The target is a YaeQ family protein from Gammaproteobacteria.

Target sequence: MAIKATIYKATIQLSDMDRNYYQTLSLTIAQHPSETDRRMMVRILAYILNAEDNLQFTKGLSEDDEPEIWLKDYSDVIKLWVDLGQIDEKRIKKGCSRGQQMRLYSYGSSVDIWWSKIKNKLSAFSNLSVIKINEETCEQLVTLVDRTMELQCSIDSGQIWLGNNETTVHIEPEVLLEQGNH

Starting binder sequence: NDAKYQAALPHIKALAQMYLVQGEKEALETARTILKNYSLDKAEKTVKKNKSYFTDEQYDAILRLIKILKEEQ

Predicted starting complex, target first:
């Protein structure tokens, strides 16, 4: 085998007051060898923020033709395409073409430079949202990593508190672009 | 540890709201999980110290849940 994923488990008590969505999420997360802990935690956060029945992690980094997360209906229509990182316009166009809605969660120390270079190319995509997760938040999220994570997540007025019984991370996502429906 | 209990307030508020939206039974199931590592007396004191963080309805709901949990102990 050329590539071996590391398997994480997360049990999340999700209380989303903004959507009145209350669920226990039981997640199995395959971390590709090239995926950092930071990226994995942002991926879990993106799952939480879009949580609903039938939301799925995909093959992700192992498959260029799939998002990181999608929501499909019974007709195999991709209702939501979720990607991560500082991706290029070609990848964004793919997600916007394949999904009814696309959400991009971007992060990293150069995210503002990346955004400044790409934002003017994105006005044509009527179904795109771009959300920034700041660097301090990413650093704090990494402190939650464990092979078996037992987490609580509360969402209220666009703010997120995600943590375990020792540490809670307060997350205020920054919406850089909102052209899709919620 | 006061910091631990302060950090729990958003989860406690969400629990109170769950009581109001989904009912006492569903909220109790979640409360047993969220509060299992907390002293219920300290949690109650923290809620009362931070009454303005809650609506009146949320405040009454969480105090009711804590009371029930204490009776189960």
């Amino acid at each position: 085998m050329a590539i071996k994923a590391t398997i994480y488990k997360a049990t999340i008590q999700l209380s989303d007051m903004d959507r009145n969505y209350y669920q226990t999420l039981s997640l199995t997360i395959a971390q590709h060898p090239s995926e950092t802990d930071r990226r994995m935690m942002v991926r879990i956060l993106a799952y939480i923020l879009n949580a609903e029945d039938n939301l799925q992690f995909t093959k992700g980094l192992s498959e260029d033709d799939e998002p990181e997360i999608w929501l499909k209906d019974y007709s195999d229509v991709i209702k939501l395409w979720v990607d991560l990182g500082q991706i290029d316009e070609k990848r964004i166009k793919k997600g916007c073409s394949r999904g009814q809605q696309m959400r991009l969660y971007s992060y990293g120390s150069s995210v503002d430079i990346w955004w400044s270079k790409i934002k003017n190319k994105l006005s044509a995509f009527s179904n795109l949202s771009v959300i920034k997760i700041n660097e301090e938040t990413c650093e704090q999220l990494v402190t939650l990593v464990d092979r078996t994570m037992e987490l609580q997540c509360s969402i209220d007025s666009g703010q997120i508190w995600l943590g375990n019984n020792e540490t809670t991370v307060h997350i205020e996502p920054e919406v850089l672009l909102e052209q899709g429906n919620h | 540890n006061d910091a631990k209990y302060q950090a729990a307030l958003p989860h406690i508020k969400a629990l109170a709201q769950m009581y109001l939206v989904q009912g006492e039974k569903e909220a109790l199931e979640t409360a047993r999980t969220i509060l299992k590592n907390y002293s219920l007396d300290k949690a109650e004191k923290t809620v009362k110290k931070n009454k303005s963080y809650f609506t009146d309805e949320q405040y009454d709901a969480i105090l009711r849940l804590i009371k029930i949990l204490k009776e189960e102990q």

All structures and binding outcomes here are computed predictions, not laboratory measurements.

## Step 1: K4S/K36L

The binder's Lys4, in helix 1, grazes target Asn165, while its Lys36, in helix 2, forms a salt bridge with target Glu150. Is K4S/K36L a gain or a loss for binding?

Prediction: Seemingly a loss, so the starting design stays. Neither new residue keeps a steady contact. Leucine cannot pair with a negative charge, making the lost bridge a likely cause, though K4S may contribute.

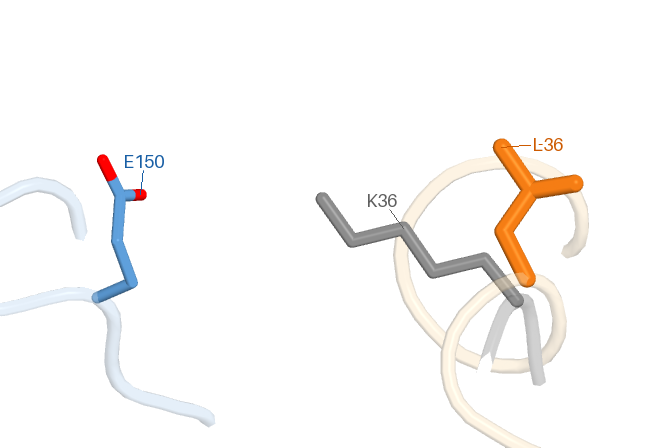
K36L beside target Glu150, with the old side chain gray, the new one orange and target residues blue. Only one of the repeated predictions is pictured each time, with dashes for its possible hydrogen bonds; the text counts only contacts that most of the models share.

## Step 2: K4N/P10Y

In helix 1, binder Pro10 rests against target Trp161, and binder Lys4 brushes target Asn165. Is K4N/P10Y worth making?

Prediction: Probably not; binding is expected to fall sharply, and the pair is dropped. The variant cannot be placed reliably on the target. A tyrosine may be too large for the space where proline's compact ring meets the tryptophan.

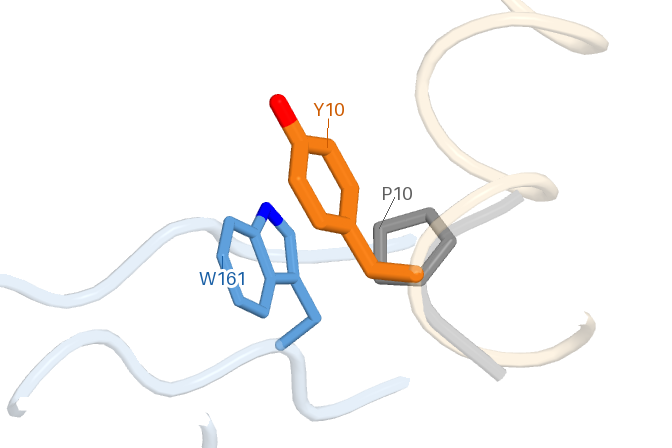
P10Y beside target Trp161.

## Step 3: K4R/V21E

Binder Lys4 and Val21, far apart along helix 1, lightly touch target Asn165 and Asn20, respectively. Does K4R/V21E hold onto the target as well as before?

Prediction: No, it is modelled to hold less well and is set aside. Arg4 gains a hydrogen bond to the backbone of target Asn165, and Glu21 still grazes target Asn20. These contacts do not explain the loss.

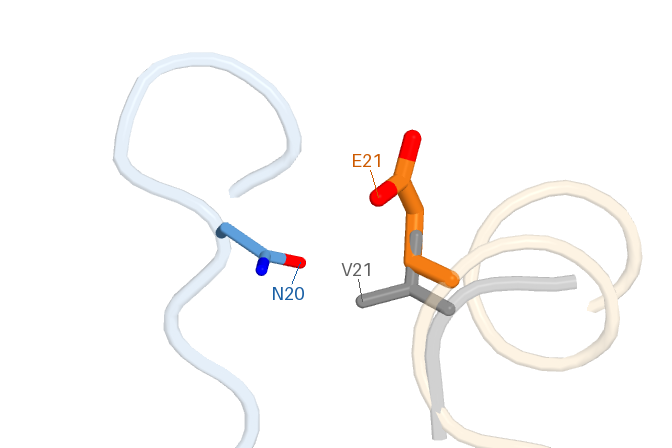
V21E beside target Asn20.

## Step 4: A14W/Q22I

On binder helix 1, Ala14 sits against target Met17 and Gln22 against target Tyr22. Would you call A14W/Q22I a gain or a loss?

Prediction: Seemingly a large loss, leaving the starting design in place. No dependable bound arrangement emerges. Tryptophan needs far more room than alanine's methyl group and may push the helix off the target's strands, though Q22I could also matter.

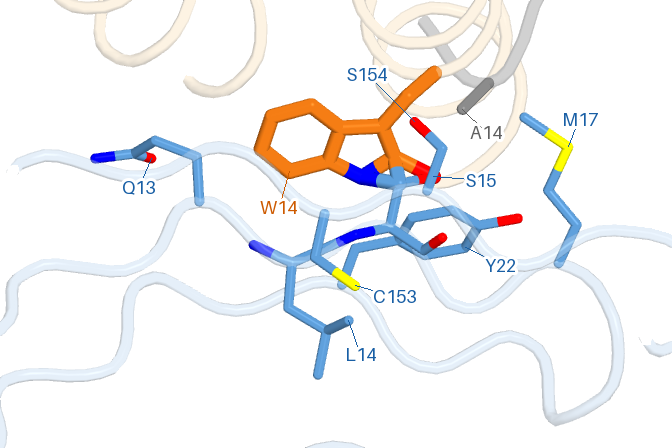
A14W among target residues including Ser15, Met17, Tyr22 and Ser154.

## Step 5: K4E/H11L

Binder His11, in helix 1, lies against target Gln152, Cys153 and Trp161 and hydrogen-bonds to target Ser154. Binder Lys4 just reaches target Asn165. Is K4E/H11L worthwhile?

Prediction: Probably not; binding is predicted to drop steeply, and neither substitution is kept. The binder's placement becomes uncertain. Leucine lacks both histidine's flat ring and its hydrogen-bonding atoms, a plausible cost alongside the charge reversal at position 4.

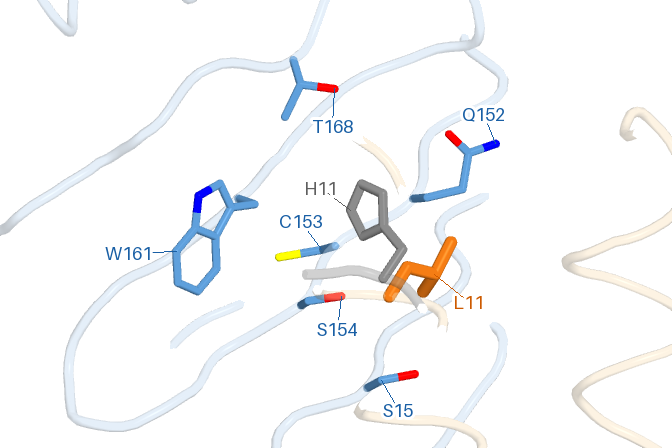
H11L near target Gln152, Cys153, Ser154 and Trp161.

## Step 6: A14F/T30L

Binder Ala14 meets target Met17, and binder Thr30, in helix 2, skims target Gln13. Does A14F/T30L keep its grip?

Prediction: No, its computed grip is much weaker, and it is discarded. Without a trustworthy bound structure the cause is unclear, but another aromatic ring at position 14 again suggests crowding.

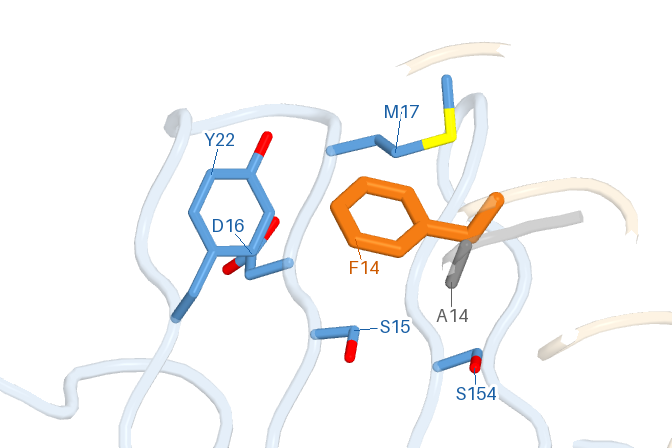
A14F near target Ser15, Met17, Tyr22 and Ser154.

## Step 7: P10N/V21L

Binder Pro10 leans on target Trp161, while binder Val21 has a glancing contact with target Asn20. Is P10N/V21L a gain or a loss, in your view?

Prediction: Seemingly a loss, so the pair is left behind. The new contacts cannot be assigned reliably. Polar asparagine may be a poorer partner for tryptophan than proline's hydrocarbon ring, although V21L is not ruled out.

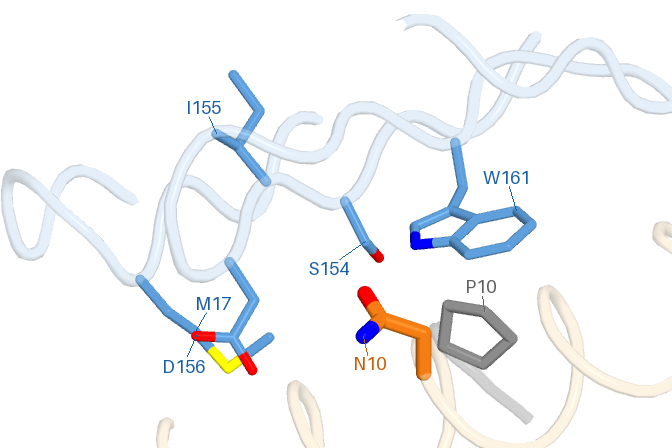
P10N near target Ser154, Asp156 and Trp161.

## Step 8: A14I/Q58K

Target Met17 contacts binder Ala14 and, faintly, binder Gln58 in helix 4. Would A14I/Q58K pay off?

Prediction: Probably not; a large fall in binding is expected, and the starting design remains the best design so far. The variant finds no convincing position. Isoleucine branches close to the backbone, which may keep helix 1 from approaching the target.

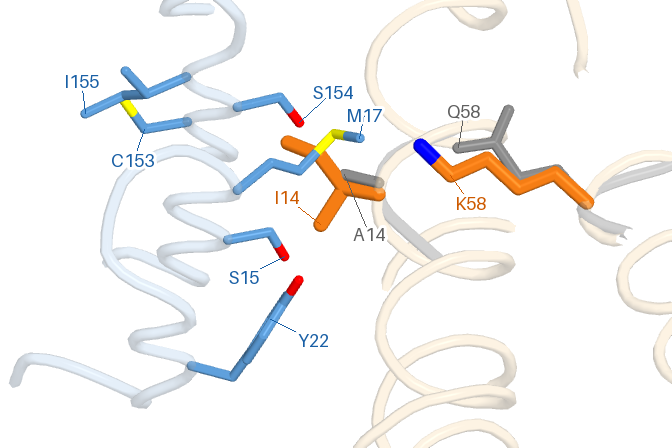
A14I/Q58K laid onto the earlier design's pose, near target Ser15, Met17, Tyr22 and Ser154.

## Step 9: A7S/H11F

In helix 1, binder Ala7 brushes target Thr168. Binder His11 contacts target Gln152, Cys153 and Trp161 and hydrogen-bonds to target Ser154. Does A7S/H11F hold on as well as before?

Prediction: Yes, and it is predicted to hold better, becoming the best design so far. Ser7 still only brushes target Thr168, while Phe11 spreads across target Gln152, Cys153, Ser154, Trp161 and Thr168. The backbone of binder Pro10 now hydrogen-bonds to that serine. Broader ring packing, with the serine still partnered, may explain the gain, though both substitutions arrive together.

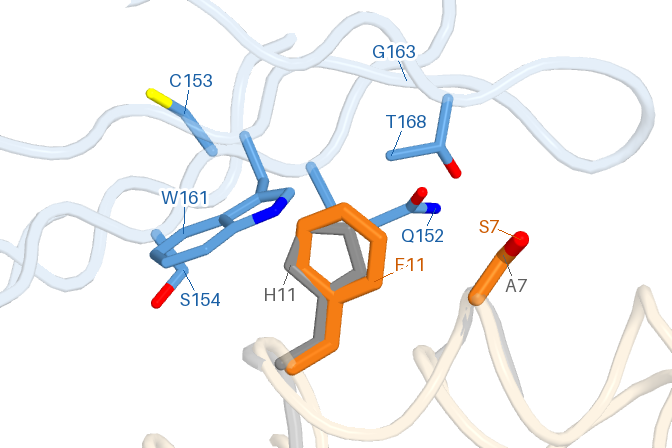
A7S/H11F with target Gln152, Cys153, Ser154, Trp161 and Thr168.

## Step 10: P10L/K13Q

Binder Pro10 now engages target Ser154 and Trp161. One helical turn along, binder Lys13 forms a salt bridge with target Asp156. Does P10L/K13Q bring a gain or a loss?

Prediction: Seemingly a large loss, so both original residues stay. No reliable complex is modelled. Glutamine gives up the charge pairing, and leucine may fit the tryptophan less neatly than proline; their effects cannot be separated.

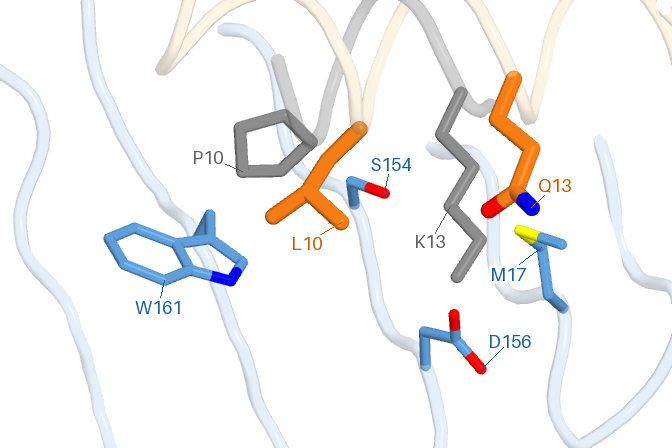
P10L/K13Q with target Met17, Ser154, Asp156 and Trp161.

## Step 11: A14L/V21Q

Binder Ala14 still rests against target Met17, and binder Val21 grazes target Asn20. Is A14L/V21Q worth adopting?

Prediction: Probably not; binding is predicted to weaken greatly, and the pair is dropped. The bound arrangement is again unresolved. Tryptophan, phenylalanine, isoleucine and leucine at position 14 all accompany large losses despite different companion substitutions, pointing to a size limit.

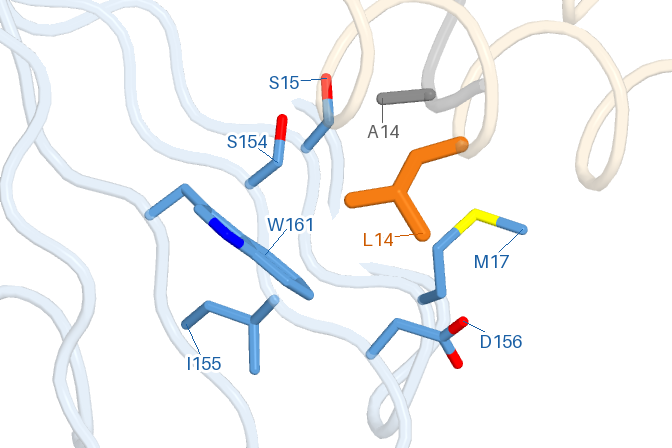
A14L near target Ser15, Met17, Ser154 and Trp161.

## Step 12: A14G/L63M

Binder Ala14 presses its methyl group against target Met17, whereas binder Leu63, in helix 4, has no lasting target contact. Does A14G/L63M retain its hold?

Prediction: Yes, and the modelled hold is far better, so both substitutions carry forward. Gly14 lightly touches target Ser15, Met17, Tyr22 and Ser154, and binder Val21 now settles against target Tyr22. Met63 makes no steady contact. Glycine usually destabilizes helices, but here it may let the surfaces sit closer. A contribution from Met63 remains possible.

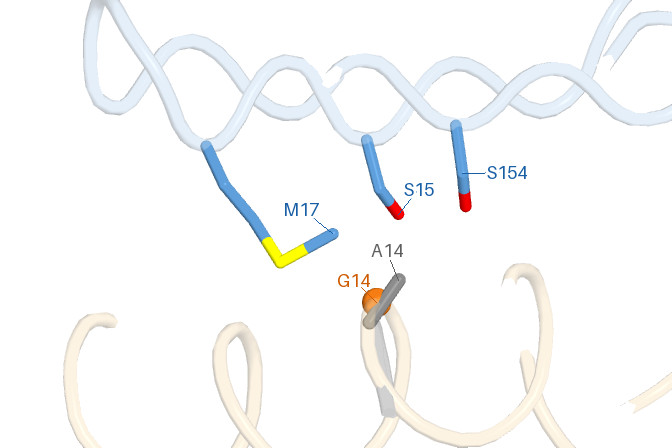
A14G with target Ser15, Met17 and Ser154.

## Step 13: F11I/G14A

Binder Phe11 covers target Gln152, Cys153, Ser154, Trp161, Leu162 and Thr168, while binder Gly14 skims target Ser15, Met17, Tyr22 and Ser154. Would you judge F11I/G14A a gain or a loss?

Prediction: Seemingly a large loss, so Phe11 and Gly14 remain. The variant has no credible placement. Removing the flat ring and restoring the methyl group could each spoil a close fit.

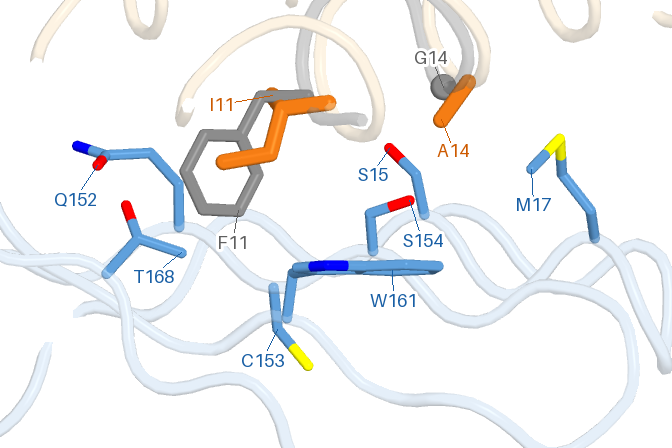
F11I/G14A near target Ser15, Met17, Gln152, Ser154 and Trp161.

## Step 14: M18Q/T33V

Binder Met18, in helix 1, lies against target Tyr22, and binder Thr33, in helix 2, against target Gln13. Is M18Q/T33V worth it?

Prediction: Probably, yes. A gain in binding is predicted, making this the best design so far. Gln18 and Val33 keep the same partners. Binder Gln17 gains contact with target Tyr22, while binder Thr30 loses its packing against target Gln13. A small shift toward the tyrosine may help, but neither substitution can be credited alone.

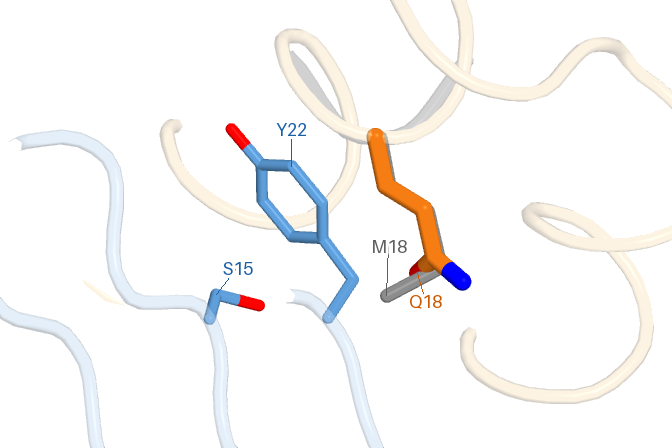
M18Q with target Ser15 and Tyr22.

## Step 15: Q6M/A8L

Binder Gln6 and Ala8 lie in helix 1 without steadily touching the target. Does Q6M/A8L hold on equally well?

Prediction: Yes, it is expected to hold about as well, and it is not adopted. Neither Met6 nor Leu8 engages the target consistently, so their added hydrophobic surface probably offers the interface nothing.

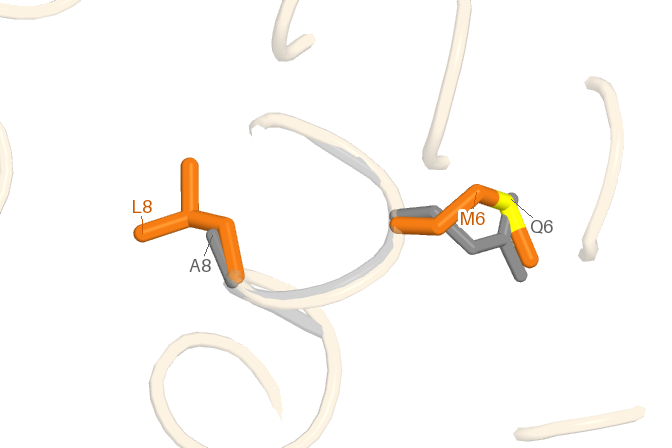
Q6M/A8L, with no target residue close enough to be drawn.

## Step 16: S7A/Y38F

Binder Ser7 grazes target Thr168, and binder Tyr38, in a loop, has no regular target partner. Is S7A/Y38F a gain or a loss?

Prediction: Seemingly neither; it is a wash, and Ser7 and Tyr38 stay. Ala7 keeps the faint contact, and Phe38 gains none. That alanine returns without evident cost suggests Phe11 matters more in step 9.

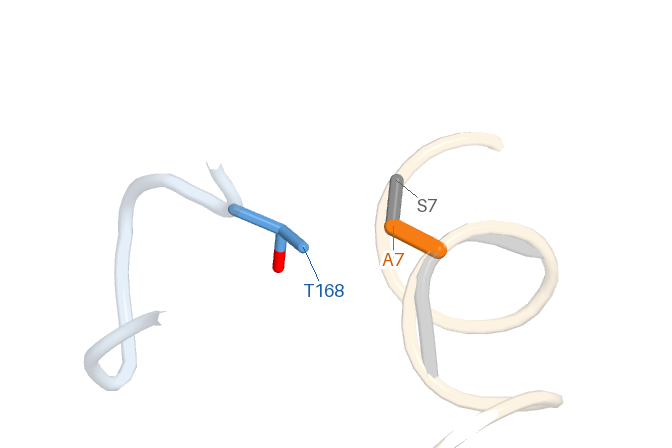
S7A beside target Thr168.

## Step 17: F11Y/Q17D

Binder Phe11 contacts target Gln152, Cys153, Ser154, Trp161 and Thr168. Further along helix 1, binder Gln17 meets target Met17 and Tyr22. Is there a case for F11Y/Q17D?

Prediction: Probably not; binding is predicted to fall, and the pair is set aside. Tyr11 hydrogen-bonds to target Thr168 and the backbone of target Gly163, but loses packing against target Cys153 and Ser154. Asp17 keeps both partners and adds a hydrogen bond to target Tyr22. The new bonds may not repay the lost packing and the cost of stripping water from polar groups.

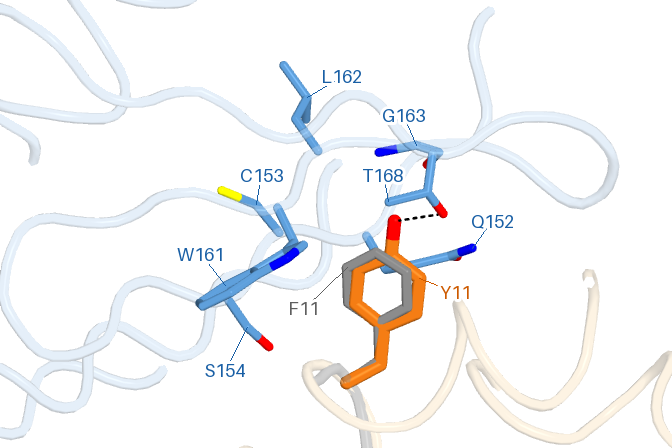
F11Y near target Gln152, Cys153, Ser154, Trp161, Gly163 and Thr168.

## Step 18: Q22N/K36R

Binder Gln22 rests against target Tyr22, and binder Lys36 pairs with target Glu150. Does Q22N/K36R grip as well as before?

Prediction: Yes, its computed grip is about the same, so the best design so far stands. Arg36 preserves the salt bridge, while the shorter Asn22 only brushes the target tyrosine. Either positive side chain seems to serve at position 36.

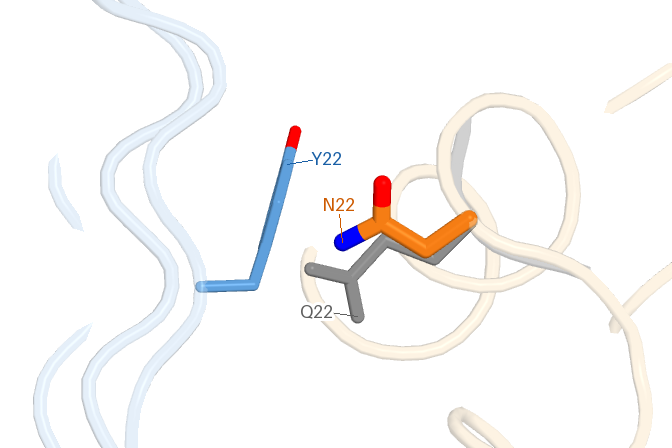
Q22N beside target Tyr22.

## What this target wants from a binder

The best design overall comes from step 14 and carries A7S/H11F/A14G/M18Q/T33V/L63M. It is predicted to bind far better than the starting design, with a confidently modelled interface.

Final binder sequence: NDAKYQSALPFIKGLAQQYLVQGEKEALETARVILKNYSLDKAEKTVKKNKSYFTDEQYDAIMRLIKILKEEQ

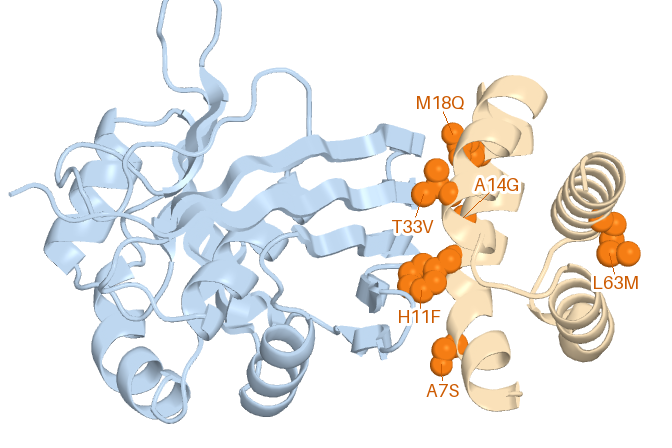
The final complex, with the target pale blue, the binder pale orange and side chains that differ from the start as orange spheres.

The predictions favor a binder whose first helix lies close against the target's strands, although paired substitutions make each position's role an inference. The central choices are compact Pro10 against target Trp161, the flat, nonpolar ring of Phe11 across target Gln152, Cys153, Ser154, Trp161 and Thr168, and Gly14 where space appears tightest.

Around them, binder Gln17, Gln18, Val21 and Gln22 gather at target Tyr22, while the hydrophobic Val33 and Ile34 of helix 2 meet target Gln13. Positive side chains at binder positions 13 and 36 complement target Asp156 and Glu150, respectively.

The predictions disfavor bulk at binder position 14, leucine, isoleucine or tyrosine at position 11, replacing Pro10, and removing either salt bridge. Variants replacing Lys4 or Val21 also fare worse, for less clear reasons. Hydrophobic additions away from the interface bring no predicted benefit by themselves, and extra hydrogen bonds do not guarantee one.